User: The target is an SMI1/KNR4 family protein from Nannocystis.

Target sequence: MCPSSYPRRLLLEPHDDPRLAALLPAFSIIDPDRRGDPDALEKAWGVPLPPSFRGLIERIDGGSLRGRGGVLELWSTRSNLALWREDYRAFKSTPGARVVFFASDGGGSEFFFDVDDWYGCGRYAVLLADRGSDVTERVAPSFYAALERIVSGPPRNYERDILRRPRPPDSERE

Starting nanobody, numbered sequentially along the chain: QVQLVETGGGLVQPGGSLRLSCTASGFTFSRSLMTWYRQAPGKQRELVAVINPGGDRTNYTDSVRGRFTISRDNTKNMVYLQMNSLKPEDTAVYYCNVDFSRSWGQGTQVTVSS

Here is the predicted structure of the unmutated complex.
């Protein structure tokens, strides 16, 4: 059901994780002079950021990670806050059911943290929600593990392509 | 093809009860988180209740806690909302939703009026 865990040392994702620093060169950064604002995100989201995600946001303000496992387009702080206000307000305020979106796959799906472990893959597990369907892919048990899966993991939508069924017709999109 | 169909709404007096049903098809229901939302006239859609894929964990917005019960039957691909002690403030169109998707059904109207 949930993707395999990475080695146990990957579960130790501190703010200054050297594995995160090693992944930074793989990001295509839109504006290398800008840094994200993790405090503003944390305030708006109403939940603590995972330490490794905070560490990344302090170094870059948006960027794109591409690899064998697909694409992760990290939103800038400004874009995240704008989307949070408009698209995700209805999802954020129920105690014990918190999800927070932070990136897209470039193809109509968005990555989110399962803050309260409602999907059973761990607190702050990363999932990918398809924008025009109600099928959600379980990506990884943590933020760093999700990044490693993008770089080196199986193709995006592996679980959907093997385990799930076709999406709803386009006429049902809004 | 994902389909969500809400049924069971109607007109009831305050203090009454209704049971809403949501029939789901076109996806792996037992792996999906299910929710109920409601939208009153002129208001934003709000979350009412949530249930995990296994059905053993639930939560509710404060205004319905103790009166509403979400449940699911993974063998029938159904999610339910049992609504007791209904109040006029519960008047709304009720929607089920899967995995926090942006796709919505037509909903079912609940009207609580004397």
């Amino acid at each position: 059901m949930c993707p395999s865990s990475y080695p146990r040392r990957l579960l130790l994702e501190p703010h200054d994780d050297p594995r995160l620093a090693a992944l930074l060169p793989a990001f295509s950064i839109i504006d290398p002079d800008r840094r994200g604002d993790p405090d503003a995100l944390e305030k708006a989201w109403g939940v603590p950021l995972p330490p490794s995600f905070r560490g990344l946001i302090e170094r870059i303000d948006g960027g794109s990670l591409r690899g064998r496992g697909g694409v992760l387009e990290l939103w800038s702080t400004r874009s995240n806050l704008a989307l949070w206000r408009e698209d995700y307000r209805a999802f954020k305020s129920t105690p014990g059911a918190r999800v927070v979106f932070f990136a897209s796959d470039g193809g109509g799906s968005e990555f989110f943290f399962d803050v309260d472990d409602w999907y059973g893959c761990g607190r702050y597990a990363v999932l990918l929600a398809d924008r025009g369907s109600d099928v959600t892919e379980r990506v990884a048990p943590s933020f760093y593990a999700a990044l490693e899966r993008i770089v080196s993991g199986p193709p995006r939508n592996y679980e959907r392509d093997i385990l799930r069924r076709p999406r709803p017709p386009d006429s049902e999109r809004e | 093809q994902v389909q969500l169909v809400e049924t069971g709404g109607g007109l009831v007096q305050p203090g009454g009860s209704l049971r809403l049903s949501c029939t789901a098809s076109g996806f792996t229901f037992s792996r999906s988180l299910m929710t109920w939302y409601r939208q009153a006239p002129g208001k934003q859609r709000e979350l009412v209740a949530v249930i995990n894929p296994g059905g053993d964990r639930t939560n509710y917005t404060d205004s319905v806690r103790g009166r509403f019960t979400i449940s699911r039957d993974n063998t029938k691909n159904m999610v339910y909302l049992q609504m007791n002690s209904l109040k006029p403030e519960d008047t709304a169109v009720y929607y089920c939703n899967v995995d926090f998707s942006r796709s919505w059904g037509q909903g079912t109207q609940v009207t609580v009026s004397s």

Advisor: All structures and binding changes here are a computational model's predictions, not measurements.

User: What does T to G at position 58 of the nanobody do?

Advisor: Predicted binding is essentially unchanged, so the starting design stays. The pose shifts, but this CDR2 residue only grazes the target's W118 as either threonine or glycine, suggesting that its side chain contributes little.

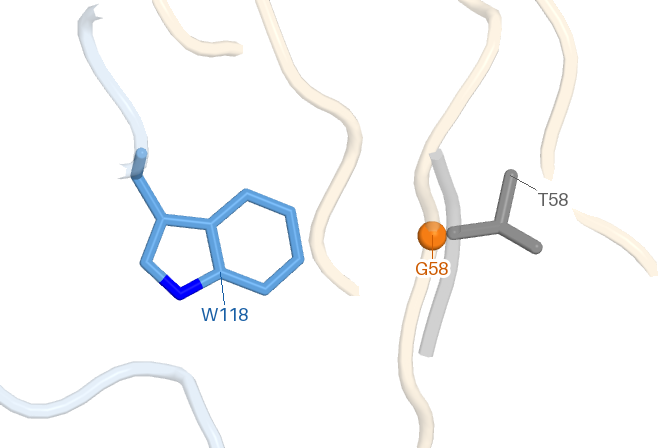
T to G at position 58 beside target W118, with the old side chain gray, the new one orange and target residues blue. Here and below, any dashes link polar atoms that lie close in one sampled model; only those that persist from model to model count as bonds in the text.

User: What about G to Q at position 26?

Advisor: This mutant outperforms the starting design in silico and becomes the best design so far. Neither residue at this CDR1 position has a lasting contact with the target, so the contacts leave the gain unexplained.

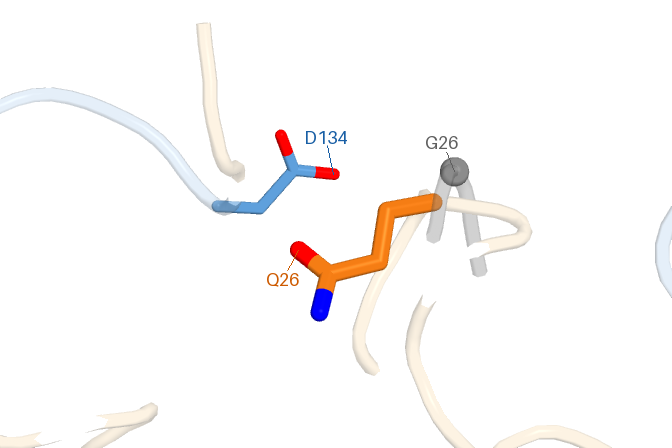
G to Q at position 26, with target D134.

User: And P to D at position 53?

Advisor: The substitution is predicted to be neutral and is not kept. In CDR2, proline brushes the target's W118, Y119 and R138. With aspartate the nanobody binds in a different predicted pose, hydrogen bonding to target S104 but placing its negative charge near D105 and E110. Those effects may offset each other.

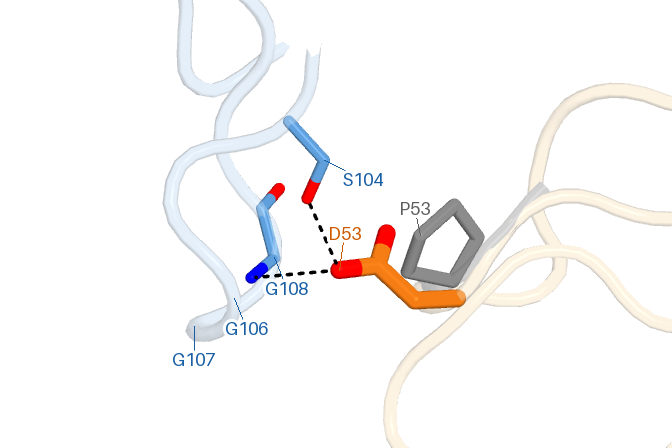
P to D at position 53 near target S104 and G106 to G108, with the old binder overlaid on the new pose.

User: How does L to W at position 33 fare?

Advisor: Predicted binding is sharply reduced, so L33 stays. This CDR1 leucine rests against the target's aromatic W118 and Y119, whereas the mutant has no reliable pose. Tryptophan is also hydrophobic, but may be too bulky for the space.

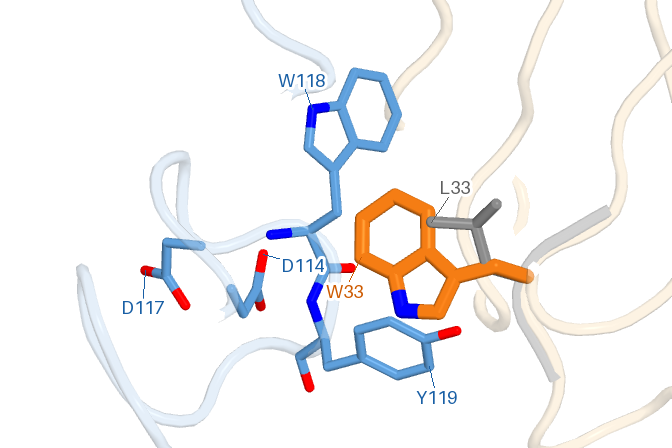
L to W at position 33, overlaid on the earlier pose near target W118 and Y119.

User: What happens with F to Y at position 27?

Advisor: Predicted binding hardly moves, and F27 remains. The CDR1 phenylalanine skims target R165, while tyrosine lies more fully against it. The nanobody's R102 also gains contact with target D87, but these additions bring no clear advantage.

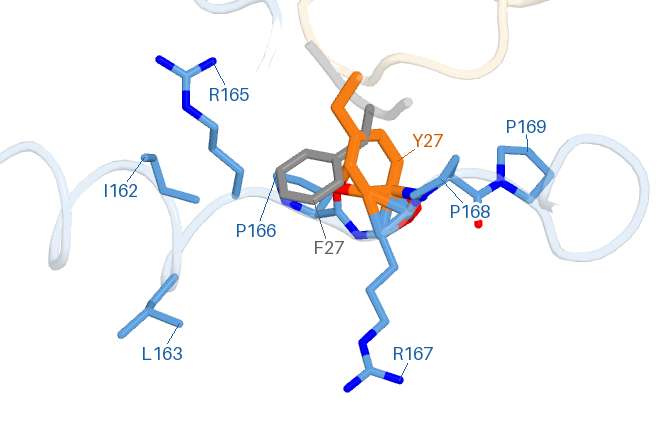
F to Y at position 27, with target I162, L163 and R165 to P169.

User: What about Q to G at position 26 together with R to Y at position 57?

Advisor: The pair is predicted to be strongly deleterious, and both are dropped. Q26 has no stable target contact, but R57 in CDR2 hydrogen bonds to the backbone of target D116 and D117 and leans on W118. The mutant cannot be placed with confidence. Losing arginine is the likelier cause, since the starting design has a pose with G26, though this mutant does not separate the two.

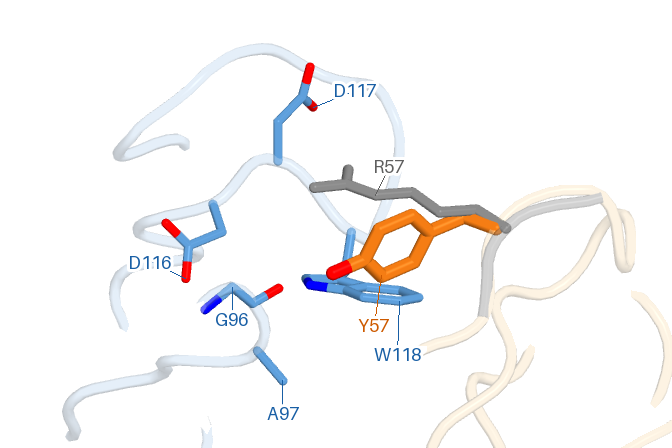
R to Y at position 57, overlaid on the earlier pose near target D116, D117 and W118.

User: And N to D at position 59?

Advisor: The predicted effect is positive, making this the best design so far. Both CDR2 residues sit against target W118, but the hydrogen bond moves from the backbone of target P95 to that of G96. Aspartate accepts hydrogen bonds well and may suit this loop better. The nanobody's Q1 also gains a backbone-to-backbone bond with target G132.

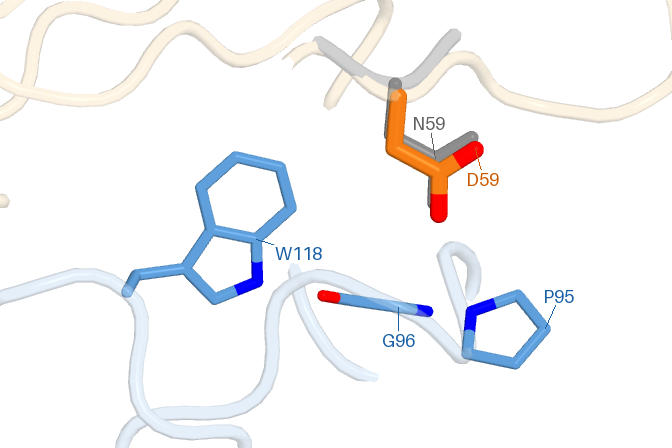
N to D at position 59, with target P95, G96 and W118.

User: What does S to L at position 103 do?

Advisor: It underperforms badly in silico and is discarded. The CDR3 serine only lightly touches target R131 and G132, and leucine leaves no dependable pose. Such slight contacts explain little, though a larger, greasy side chain might crowd that loop or disturb CDR3.

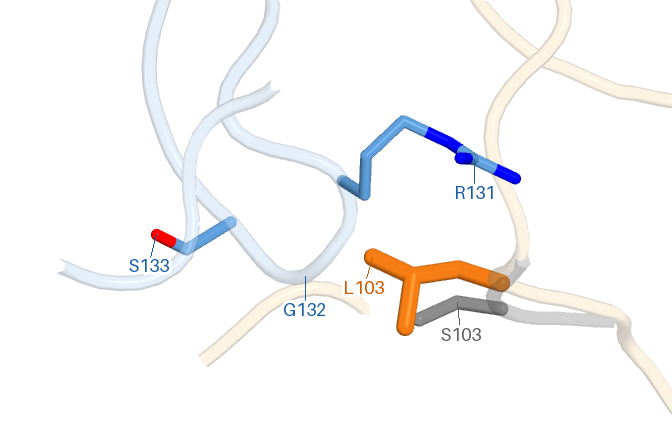
S to L at position 103, overlaid on the earlier pose near target R131, G132 and S133.

User: How about F to T at position 100?

Advisor: The predicted effect is strongly negative, so F100 stays. Its ring, in CDR3, nestles against the target's F91, V99 and F101, while its backbone hydrogen bonds to R131. The mutant has no convincing pose, probably because small, polar threonine cannot cover this hydrophobic patch.

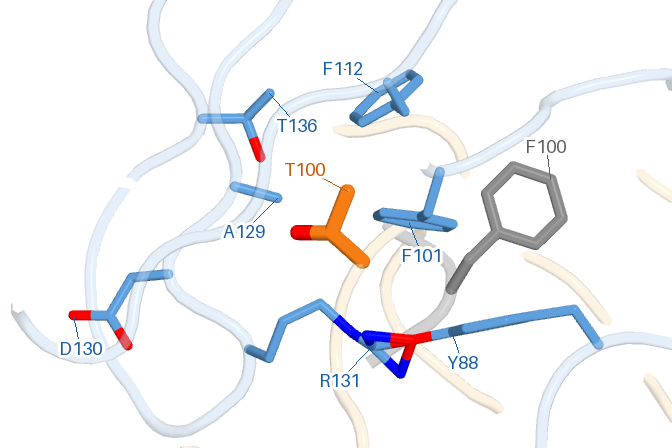
F to T at position 100, overlaid on the earlier pose near target Y88, F101 and F112.

User: And R to H at position 57?

Advisor: Predicted binding falls steeply, and arginine is retained. No trustworthy pose emerges with histidine. Being shorter and mostly uncharged, it probably cannot reach the backbone of target D116 and D117 while lying along W118, as arginine does.

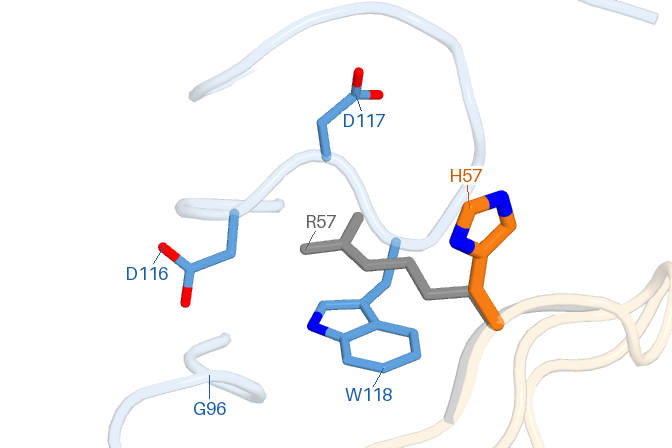
R to H at position 57, overlaid on the earlier pose near target D116, D117 and W118.

User: What about F to W at position 27 with S to K at position 101?

Advisor: Together they are predicted to be beneficial, giving a new best design so far. F27 only grazes target V135 at this stage, whereas W27 lies against S133 and D134. In CDR3, S101 hydrogen bonds to the backbone of target R131, while K101 bonds to T136 and the backbones of D130, S133 and V135. Lysine's charged tip plausibly suits that cluster of oxygens.

The pose shifts, and the nanobody loses the Q1 bond to target G132, along with packing of V2 against S133 and of R31 against R138. Neither substitution can be credited alone.

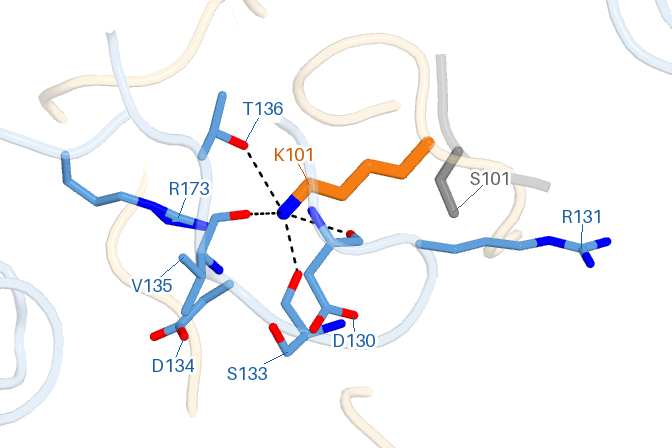
S to K at position 101, with target D130, R131 and S133 to T136.

User: What does N to D at position 97 do?

Advisor: Predicted binding is improved, and this becomes the best design so far. Neither residue at this CDR3 position holds a target contact, so the effect is probably indirect. As the pose shifts, the nanobody's T28 gains a backbone hydrogen bond to target D134, and K101 adds packing against A129 and a backbone bond to R131.

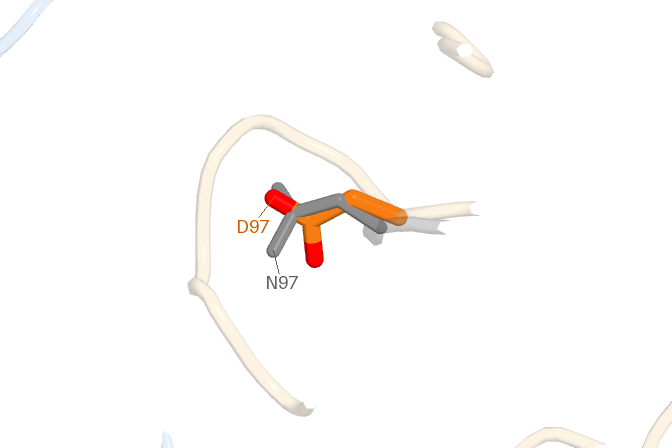
N to D at position 97, with no target residue close enough to draw.

User: And L to D at position 33?

Advisor: This mutant underperforms by a wide margin in silico and is set aside. Leucine's contact with target W118 and Y119 gives way to an uncertain pose. A charge is probably costly against those rings. Taken with the tryptophan mutant, this suggests that both size and hydrophobicity matter.

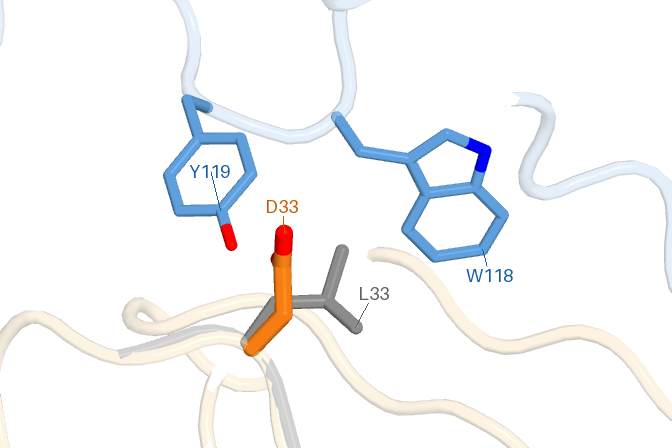
L to D at position 33, overlaid on the earlier pose near target W118 and Y119.

User: How does F to Y at position 100 fare?

Advisor: The predicted effect is about neutral, so phenylalanine remains. Tyrosine preserves contact with target V99 and F101, adds F91 and hydrogen bonds to the backbone of A97. The nanobody's R102 also meets target W84. With no clear gain from these extras, the shared aromatic ring seems to be what counts.

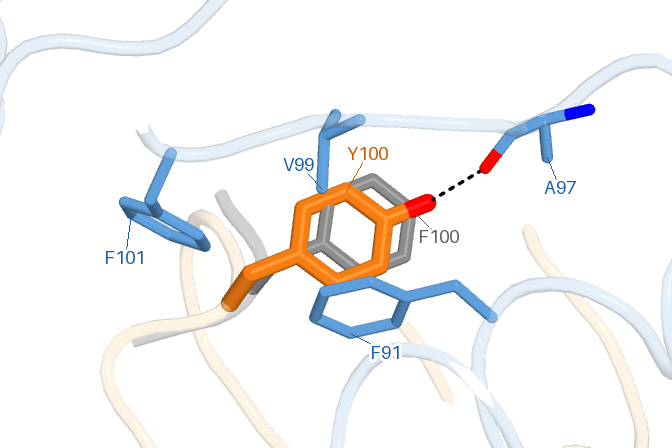
F to Y at position 100, with target F91, A97, V99 and F101.

User: What about K to R at position 101?

Advisor: It is predicted to be highly deleterious, so K101 stays. Arginine keeps the hydrogen bonds to target T136 and the backbones of D130, S133 and V135. However, it loses the backbone bond to R131 and rests against D134 instead of A129, D130 and R131.

The nanobody's R102 also loses its salt bridge with target E110 and trades one like-charged neighbor, R131, for another, R85, while L47 gains contact with target A90. Arginine's broader tip may fit poorly and unsettle CDR3.

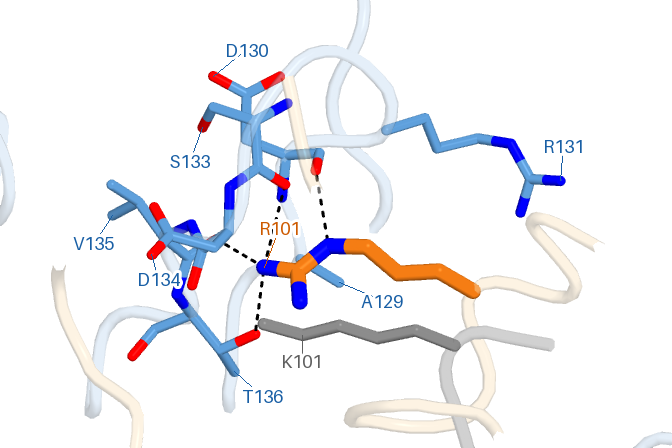
K to R at position 101, with target A129 to R131 and S133 to T136.

User: And R to F at position 57?

Advisor: Predicted binding is greatly reduced, and R57 is kept. The mutant has no credible pose. Phenylalanine could in principle stack against target W118, but its ring cannot donate arginine's hydrogen bonds to the backbone of D116 and D117.

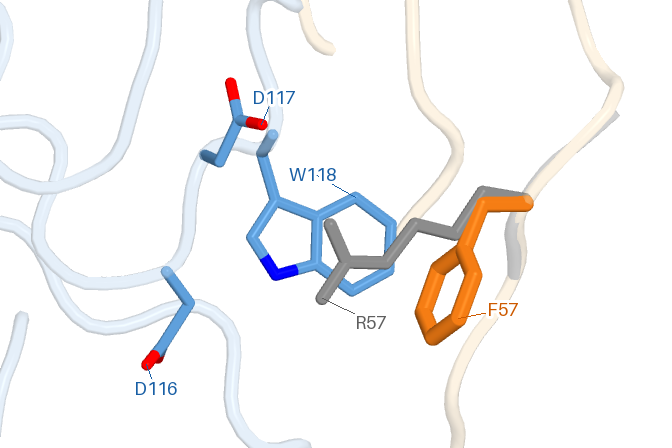
R to F at position 57, overlaid on the earlier pose near target D116, D117 and W118.

User: Which design is best overall, and what does this target want?

Advisor: The best carries Q26, W27, D59, D97 and K101. It far outperforms the starting design in silico, with a confidently predicted interface.

Final sequence: QVQLVETGGGLVQPGGSLRLSCTASQWTFSRSLMTWYRQAPGKQRELVAVINPGGDRTDYTDSVRGRFTISRDNTKNMVYLQMNSLKPEDTAVYYCDVDFKRSWGQGTQVTVSS

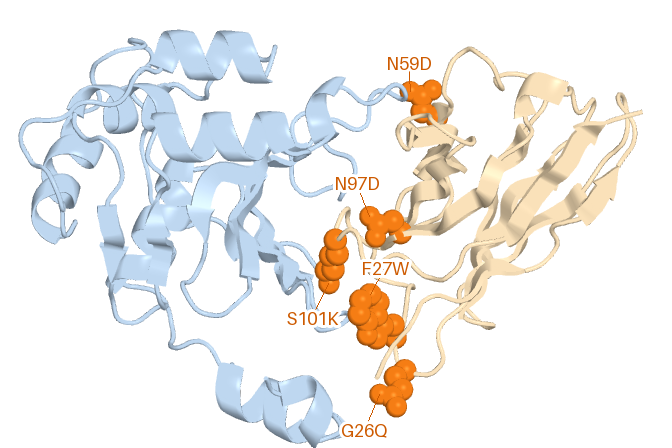
The final complex, with the target pale blue, the nanobody pale orange and side chains that differ from the start as orange spheres.

The predictions favor surrounding the target's W118 with the nanobody's L33, V50, N52, R57 and D59. Position 33 suits a medium-sized hydrophobic residue, 57 an arginine that reaches the backbone of target D116 and D117, and 59 aspartate over asparagine.

In CDR3, they favor an aromatic ring at 100 against target V99 and F101, and lysine at 101 among the oxygens of target D130 to T136, a gain seen together with W27. The nanobody's D99 bonds to target Y119 and T136, and R102 pairs with E110, though neither is varied. Q26 and D97 help without steady contacts.

The predictions argue against tryptophan or aspartate at 33, ring side chains at 57, threonine at 100, arginine at 101 and leucine at 103.